# Mutations in a minibinder designed against a plasmid stabilization protein

Target, a plasmid stabilization protein from Sphingobacteriaceae (possibly a single domain of it): MEFEIIWTKKALTTFNDRIEYLQIHFNEKEIFHFTQRVSKTLNTIKYNPLIFRKSQILNNVYNGLIIKQVSVIYRVKDDSNLIELLAFIDNRQKPNKRLS

Starting design, an 80-residue minibinder: MNRPWRIREIDEENIERFIRILARFVGKSPEEVKREVERLVEKKGVSYDNLYYIKFAIIEAMEQGGLSPAEAFREVIRSL

Predicted complex (target, then binder):
């Protein structure tokens, strides 16, 4: 069964943060690859939401790897067939700082 | 264009940031891109969900059609 993906405000803000960083520091090829990886990861999550690592701290929250440096944090709501994108995070930063 | 996603809440700051992101990617001014986006919303009833999809659609058009970013943007905008 296919889940519906909903973007939260924080997910949009942090998604923009990641792309803006890439636009300043990298070339269009790297931005192209990042966007492709986001699309693939979200598609994977839509069809198999439990495939990625489950959070040990937050209930029904998972960490979907996009590229080495960036993951998407999402919550699965089985009752509603919904996936909430909570944030795009820099994997080199502390998790609680990214979630606050 | 496939739109399997929804945005929970429209945020003007994130939209403005996204417009600047798009403008840089396609080599246009933020004001020109903003005007095109506003025209789509008003004339075609395009939701802001479609705006976030535009970047992903541009990538797909570049990959599958061999288009430059500017060419892909024009093609995607026309298809809406």

The site on the target comprised a strand running from Glu4 to Trp7, the neighboring Glu84, and a helical face bearing Leu12, Phe15, Asn16, Phe32 and Thr35. The binder's N-terminal loop formed backbone hydrogen bonds with the strand, while its first and third helices lay against the helical face. All structures and binding outcomes described here were computed, and none was measured. Each variant was compared with the parent sequence, the best design up to that point.

## R8Y+I59V

Predicted binding was stronger with R8Y+I59V. In the binder's loop, Arg8 had formed a salt bridge with target Glu84 but lay near the like-charged Lys77. Tyr8 hydrogen-bonded to Glu84 instead and also touched target Thr8. In helix 3, Val59 kept the contacts of Ile59 with target Phe32 and Thr35 and added Gln36, while binder Lys55 gained a hydrogen bond to Thr35. Neither mutation could be credited alone, and both were carried forward.

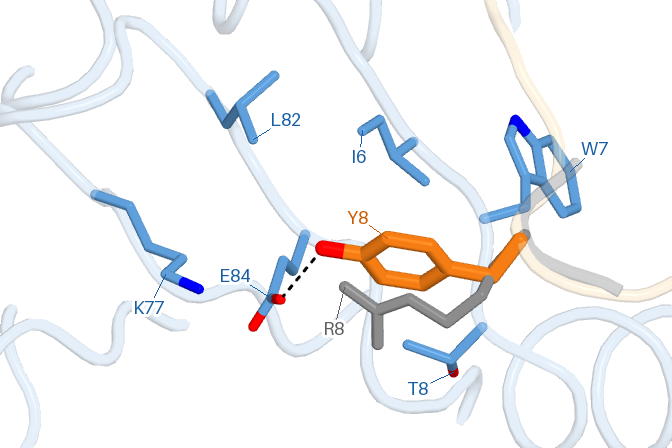
R8Y near target Ile6, Trp7, Lys77 and Glu84, with the old side chain in gray, the new one in orange and target residues in blue. The close-ups each come from a single predicted structure, whose polar contacts are dashed; only those that persist from model to model count as bonds in the text.

## R6K+E9G+Y52F

R6K+E9G+Y52F left predicted affinity about the same, and the parent sequence was retained. Binder Lys6 preserved the salt bridge to target Glu4 and the backbone bonds to Ile5 and Trp7, while Gly9 replaced a glutamate that had only grazed the target. Phe52 stayed against target Leu12 but lost the tyrosine's contact with Phe15 and hydrogen bond to Asn16. Binder Tyr8 also parted from target Thr8 and Glu84. Together, these contacts appeared dispensable.

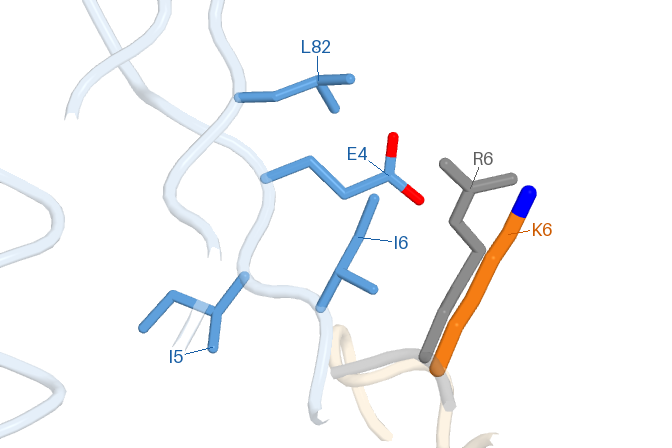
R6K beside target Glu4, Ile5 and Ile6.

## E9Q+F18N+Y52D

The E9Q+F18N+Y52D variant was far less likely to bind, by the model, and was rejected. It could not be placed reliably on the target. Binder Tyr52 had rested against target Leu12 and Phe15, a nonpolar patch poorly suited to aspartate. Binder Phe18 had made little contact but may have supported the fold, so either aromatic loss could have contributed.

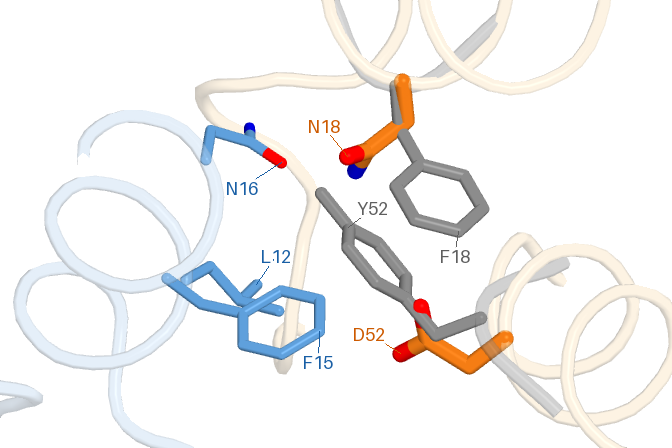
Y52D and F18N overlaid on the parent pose, near target Leu12, Phe15 and Asn16.

## R24K

Predicted binding was essentially unchanged by R24K, which was not adopted. Lysine lay against target Gln23 in helix 1 as arginine had, suggesting that either long, basic side chain served. Elsewhere, binder Asp11 lost contact with target Lys9.

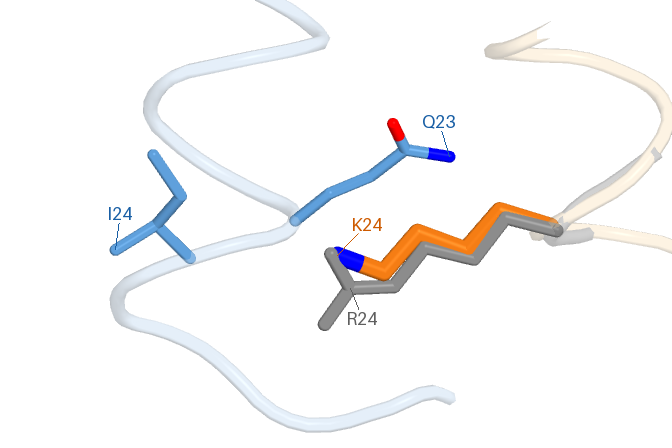
R24K next to target Gln23 and Ile24.

## I7K+V59I

I7K+V59I sharply decreased predicted affinity and was discarded. No dependable complex emerged. Binder Ile7 had nestled against target Trp7 and Leu12, where a charged lysine would be costly to bury. Ile59, facing target Phe32 and Thr35, had been accommodated in the starting design, making I7K the likelier cause, although it was not tested alone.

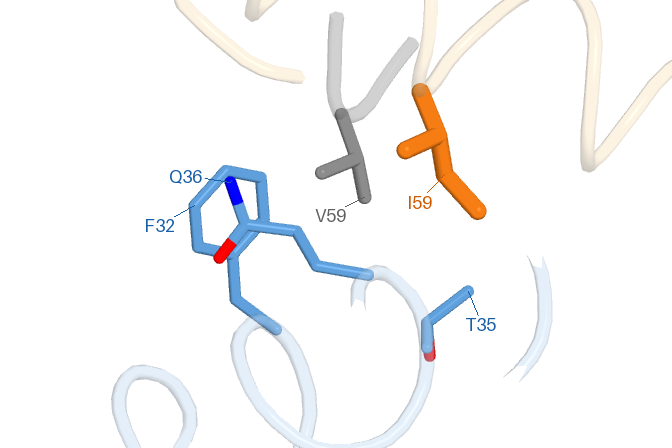
V59I facing target Phe32, Thr35 and Gln36.

## R6K+F25L

The R6K+F25L variant was predicted to bind more weakly and was dropped. Binder Lys6 again held the salt bridge to target Glu4, though not the contact with Ile6. In helix 1, Phe25 had leaned on target Ile31, whereas the smaller Leu25 only brushed Phe32. Since R6K had been tolerated in another combination, the shorter reach of leucine was the more plausible explanation.

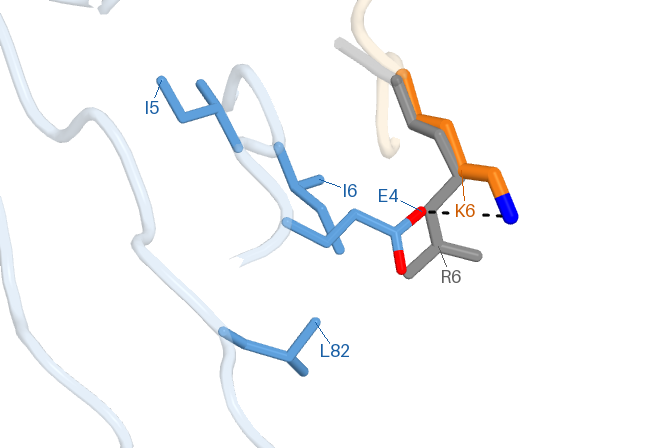
R6K with target Glu4, Ile5, Ile6 and Leu82.

## F18R

F18R was expected to hurt binding severely and was rejected. The binding pose became uncertain, even though binder Phe18 had only skimmed target Phe15 and Asn16. Those contacts did not explain so large a loss. A charge here may have disturbed the nonpolar packing that positioned helix 1.

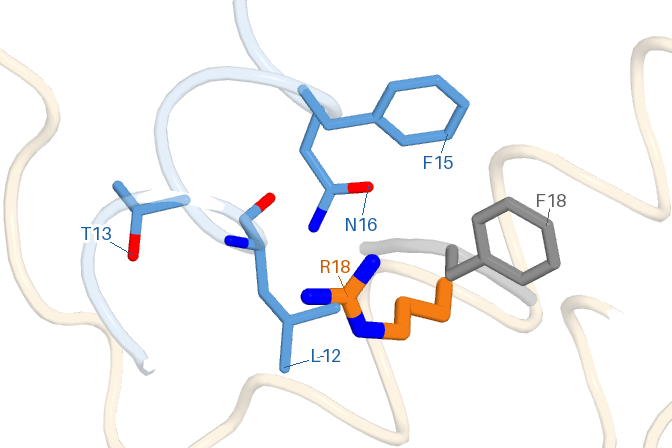
F18R overlaid on the parent pose, near target Leu12, Phe15 and Asn16.

## F56Y

Predicted binding was much weaker with F56Y, so the parent sequence stood. In helix 3, Phe56 had sat among target Phe15, Thr35, Val38 and Ser39, but the variant had no well-defined position on the target. This largely nonpolar pocket may have lacked room or a hydrogen-bonding partner for the added hydroxyl.

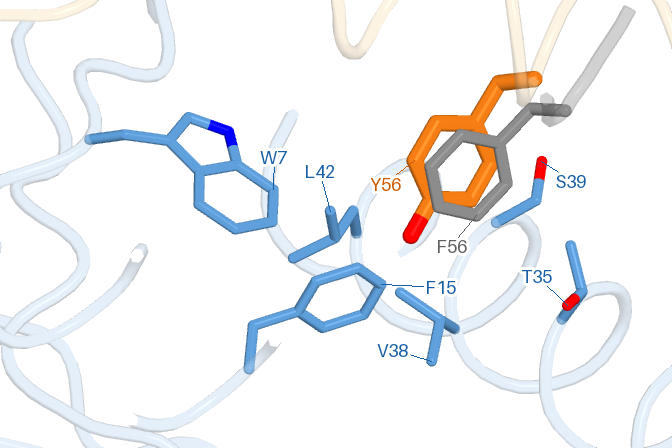
F56Y among target Trp7, Phe15, Thr35, Val38, Ser39 and Leu42.

## F56Q

F56Q also greatly decreased predicted affinity and was set aside. No reliable pose was obtained once glutamine replaced the ring beside target Phe15 and Val38. Together with F56Y, this suggested that the pocket favored a large side chain without polar groups.

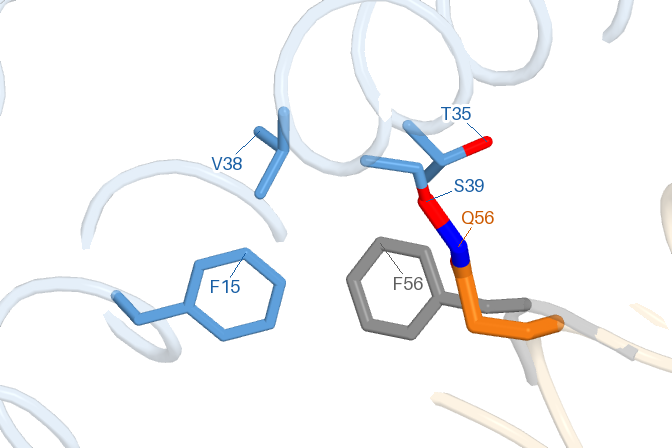
F56Q among target Phe15, Thr35, Val38 and Ser39.

## Y8R+Y52F+E63D

The Y8R+Y52F+E63D variant was predicted to bind more tightly and became the parent sequence. Restored Arg8 regained the salt bridge to target Glu84, and Phe52 again kept only the contact with target Leu12. In helix 3, Asp63 lay against target Phe32, whereas Glu63 had hydrogen-bonded to Gln36.

Elsewhere, binder Ile10 reached target Leu12 and binder Arg17 bonded to the Thr13 backbone, while binder Asn14 and Phe56 lost some contacts. The gain could not be assigned to one mutation, but it showed that the earlier improvement need not have come from Tyr8.

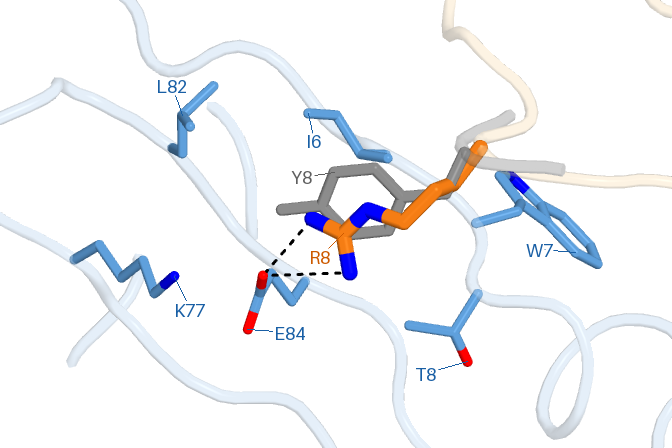
Y8R near target Ile6, Trp7, Lys77 and Glu84.

## R17F

With R17F, the binder was far less likely to bind, by the model, and the mutation was rejected. The complex was no longer predicted with confidence. In helix 1, Arg17 had formed salt bridges with target Asp17 and Glu20 and a hydrogen bond to the Thr13 backbone. Phenylalanine could supply none of these, probably leaving the acidic patch without a partner.

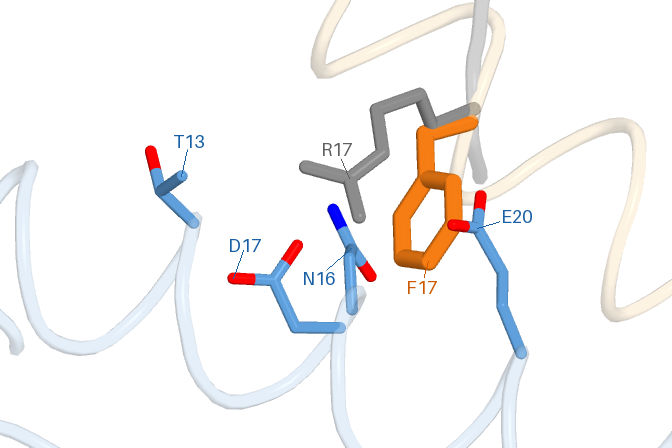
R17F overlaid on the parent pose, near target Thr13, Asn16, Asp17 and Glu20.

## K55L

K55L increased predicted affinity and was carried forward. In helix 3, Lys55 had hydrogen-bonded to target Thr35, whereas Leu55 made nonpolar contact with both Thr35 and Phe15. Extending the hydrophobic surface beside binder Phe56 probably outweighed the lost bond. Smaller shifts went both ways: binder Phe25 gained contact with target Glu28, for example, while binder Asp11 lost its salt bridge to target Lys9.

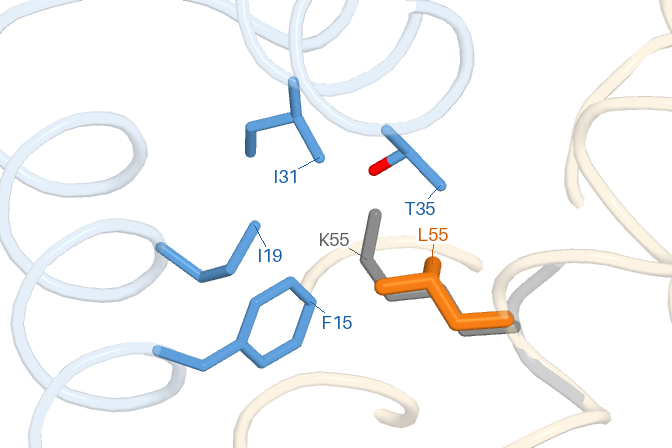
K55L near target Phe15, Ile19, Ile31 and Thr35.

## R17Y+I21W+F25W

Predicted binding was far weaker for R17Y+I21W+F25W, which was discarded. The variant settled into no credible pose. Tyr17 removed the charge facing target Asp17 and Glu20, as R17F had. Binder Ile21 had fitted among target Asn16, Ile19, Glu20 and Gln23, and Phe25 against Glu28 and Ile31, so the tryptophans may also have crowded helix 1.

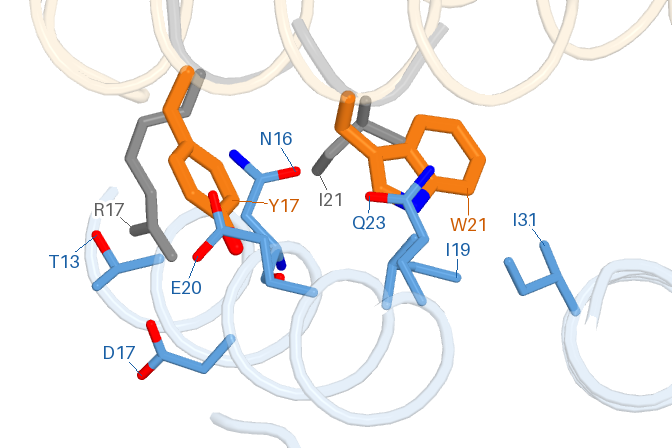
I21W and R17Y overlaid on the parent pose, near target Asn16, Asp17, Ile19, Glu20 and Gln23.

## I7M+N14Y+F25Y

I7M+N14Y+F25Y was expected to hurt binding greatly and was not kept. Binder Met7 made no lasting contact where Ile7 had met target Leu12, and the neighboring Trp5 and Arg6 lost side-chain contacts with the target strand. Tyr14 still touched Leu12 but lacked the asparagine's hydrogen bonds to target Thr13 and Asn16. Tyr25 preserved the contacts of Phe25, so the loss more plausibly arose at binder position 7, 14 or both.

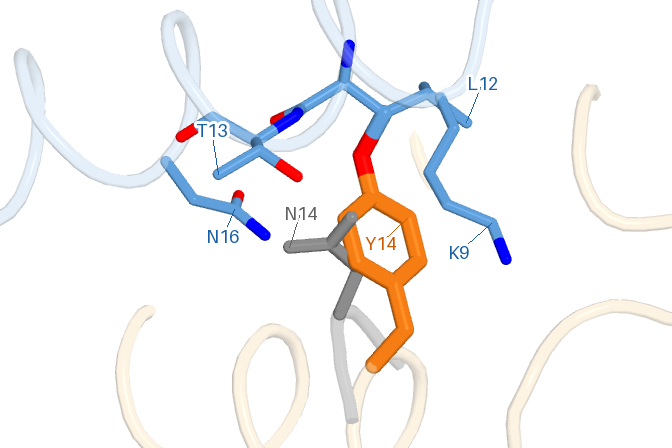
N14Y near target Lys9, Leu12, Thr13 and Asn16.

## R39E

R39E made no appreciable difference to predicted binding and was not adopted. Neither residue at this helix 2 position engaged the target, consistent with tolerance of the charge reversal. Binder Phe56 gained a contact with target Trp7.

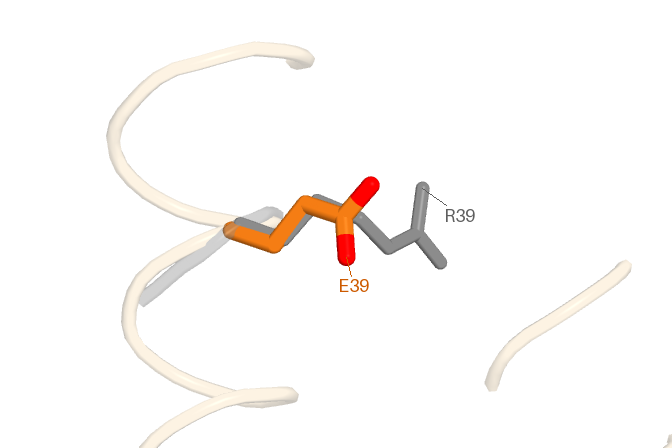
R39E, with no target residue close enough to be drawn.

## R6Q

Predicted affinity held steady with R6Q, and the parent sequence remained. Binder Gln6 exchanged the salt bridge to target Glu4 for a hydrogen bond and lost contact with Ile6, but kept the backbone bonds to Ile5 and Trp7. As with lysine, backbone pairing seemed to matter more than side-chain identity.

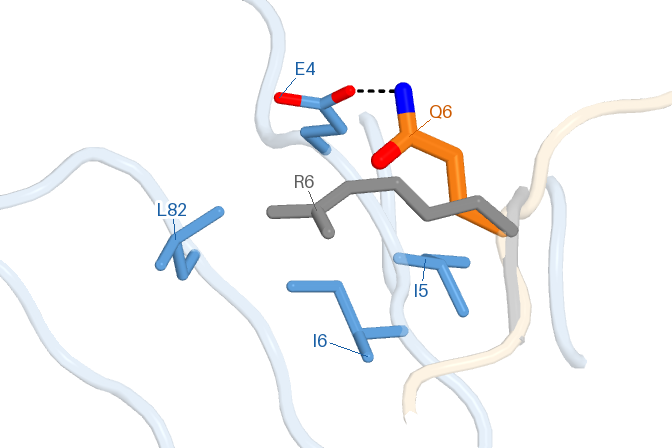
R6Q beside target Glu4, Ile5 and Ile6.

## I7V

The I7V variant was about as likely to bind as the parent sequence, by the model, and was not retained. Binder Val7 maintained the contact with target Leu12, while binder Asp11 and Phe56 gained contacts with target Lys9 and Trp7, respectively. A smaller branched, nonpolar side chain apparently sufficed.

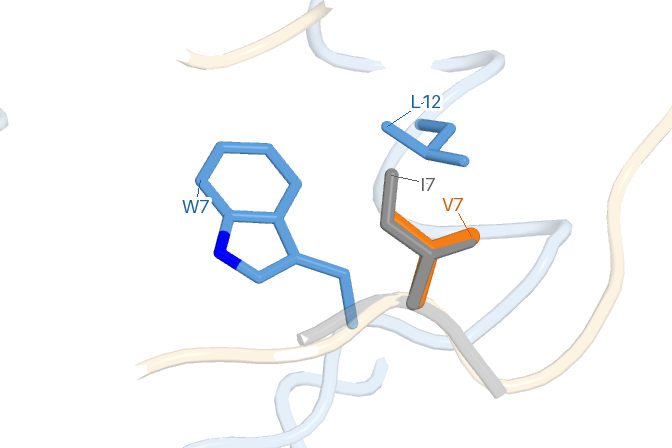
I7V against target Trp7 and Leu12.

## A57Y

A57Y gave stronger predicted binding and was carried forward. Neither alanine nor tyrosine at this helix 3 position made lasting contact with the target. The adjacent Phe56 traded target Ser39 for Trp7, and binder Ile10 reached target Leu12. Tyr57 may have adjusted the binder's internal packing, but the Trp7 contact had also appeared in neutral variants, so the cause remained uncertain.

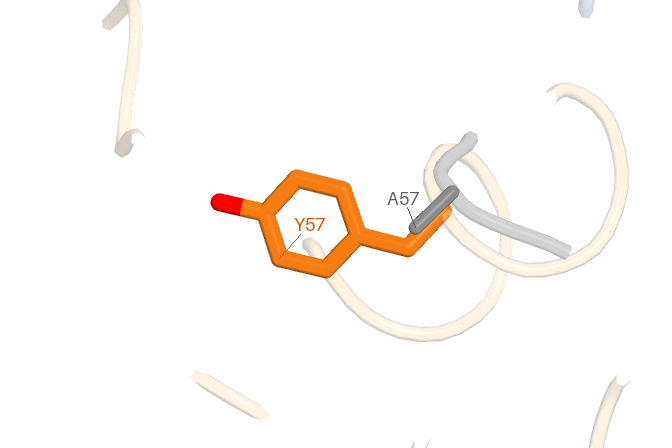
A57Y, with no target residue near enough to be shown.

## What the predictions favored

The best design differed from the start by Y52F+K55L+A57Y+I59V+E63D, all in helix 3. It was predicted to bind far more tightly than the starting design, with a confidently modelled interface.

Final sequence: MNRPWRIREIDEENIERFIRILARFVGKSPEEVKREVERLVEKKGVSYDNLFYILFYIVEAMDQGGLSPAEAFREVIRSL

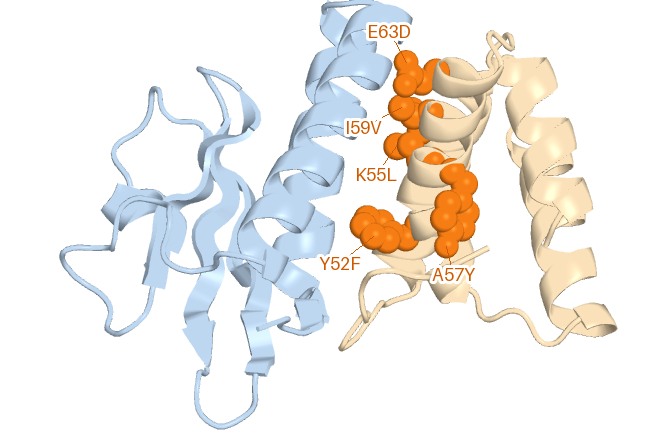
The final complex, with the target in pale blue, the binder in pale orange and side chains that differ from the start as orange spheres.

The predictions favored a nonpolar helix 3 surface, with binder Phe56 in the pocket around target Phe15 and Val38 and Leu55 beside it. Binder Phe52 and Val59 bordered this patch, although neither was tested alone. In the loop, the models favored backbone pairing with the target strand and isoleucine or valine at binder position 7, against target Leu12. Binder position 6 accepted arginine, lysine or glutamine, and position 8 accommodated arginine or tyrosine opposite target Glu84.

In helix 1, the predictions favored Arg17 opposite target Asp17 and Glu20 and a nonpolar Phe18, with weaker evidence for keeping Asn14, Ile21 and Phe25. The clearest changes to avoid were polar groups at binder position 56, a charge at 18 and an aromatic replacement of Arg17. Combined mutations also cautioned against charge at binder positions 7 and 52 and added bulk at 14 and 21.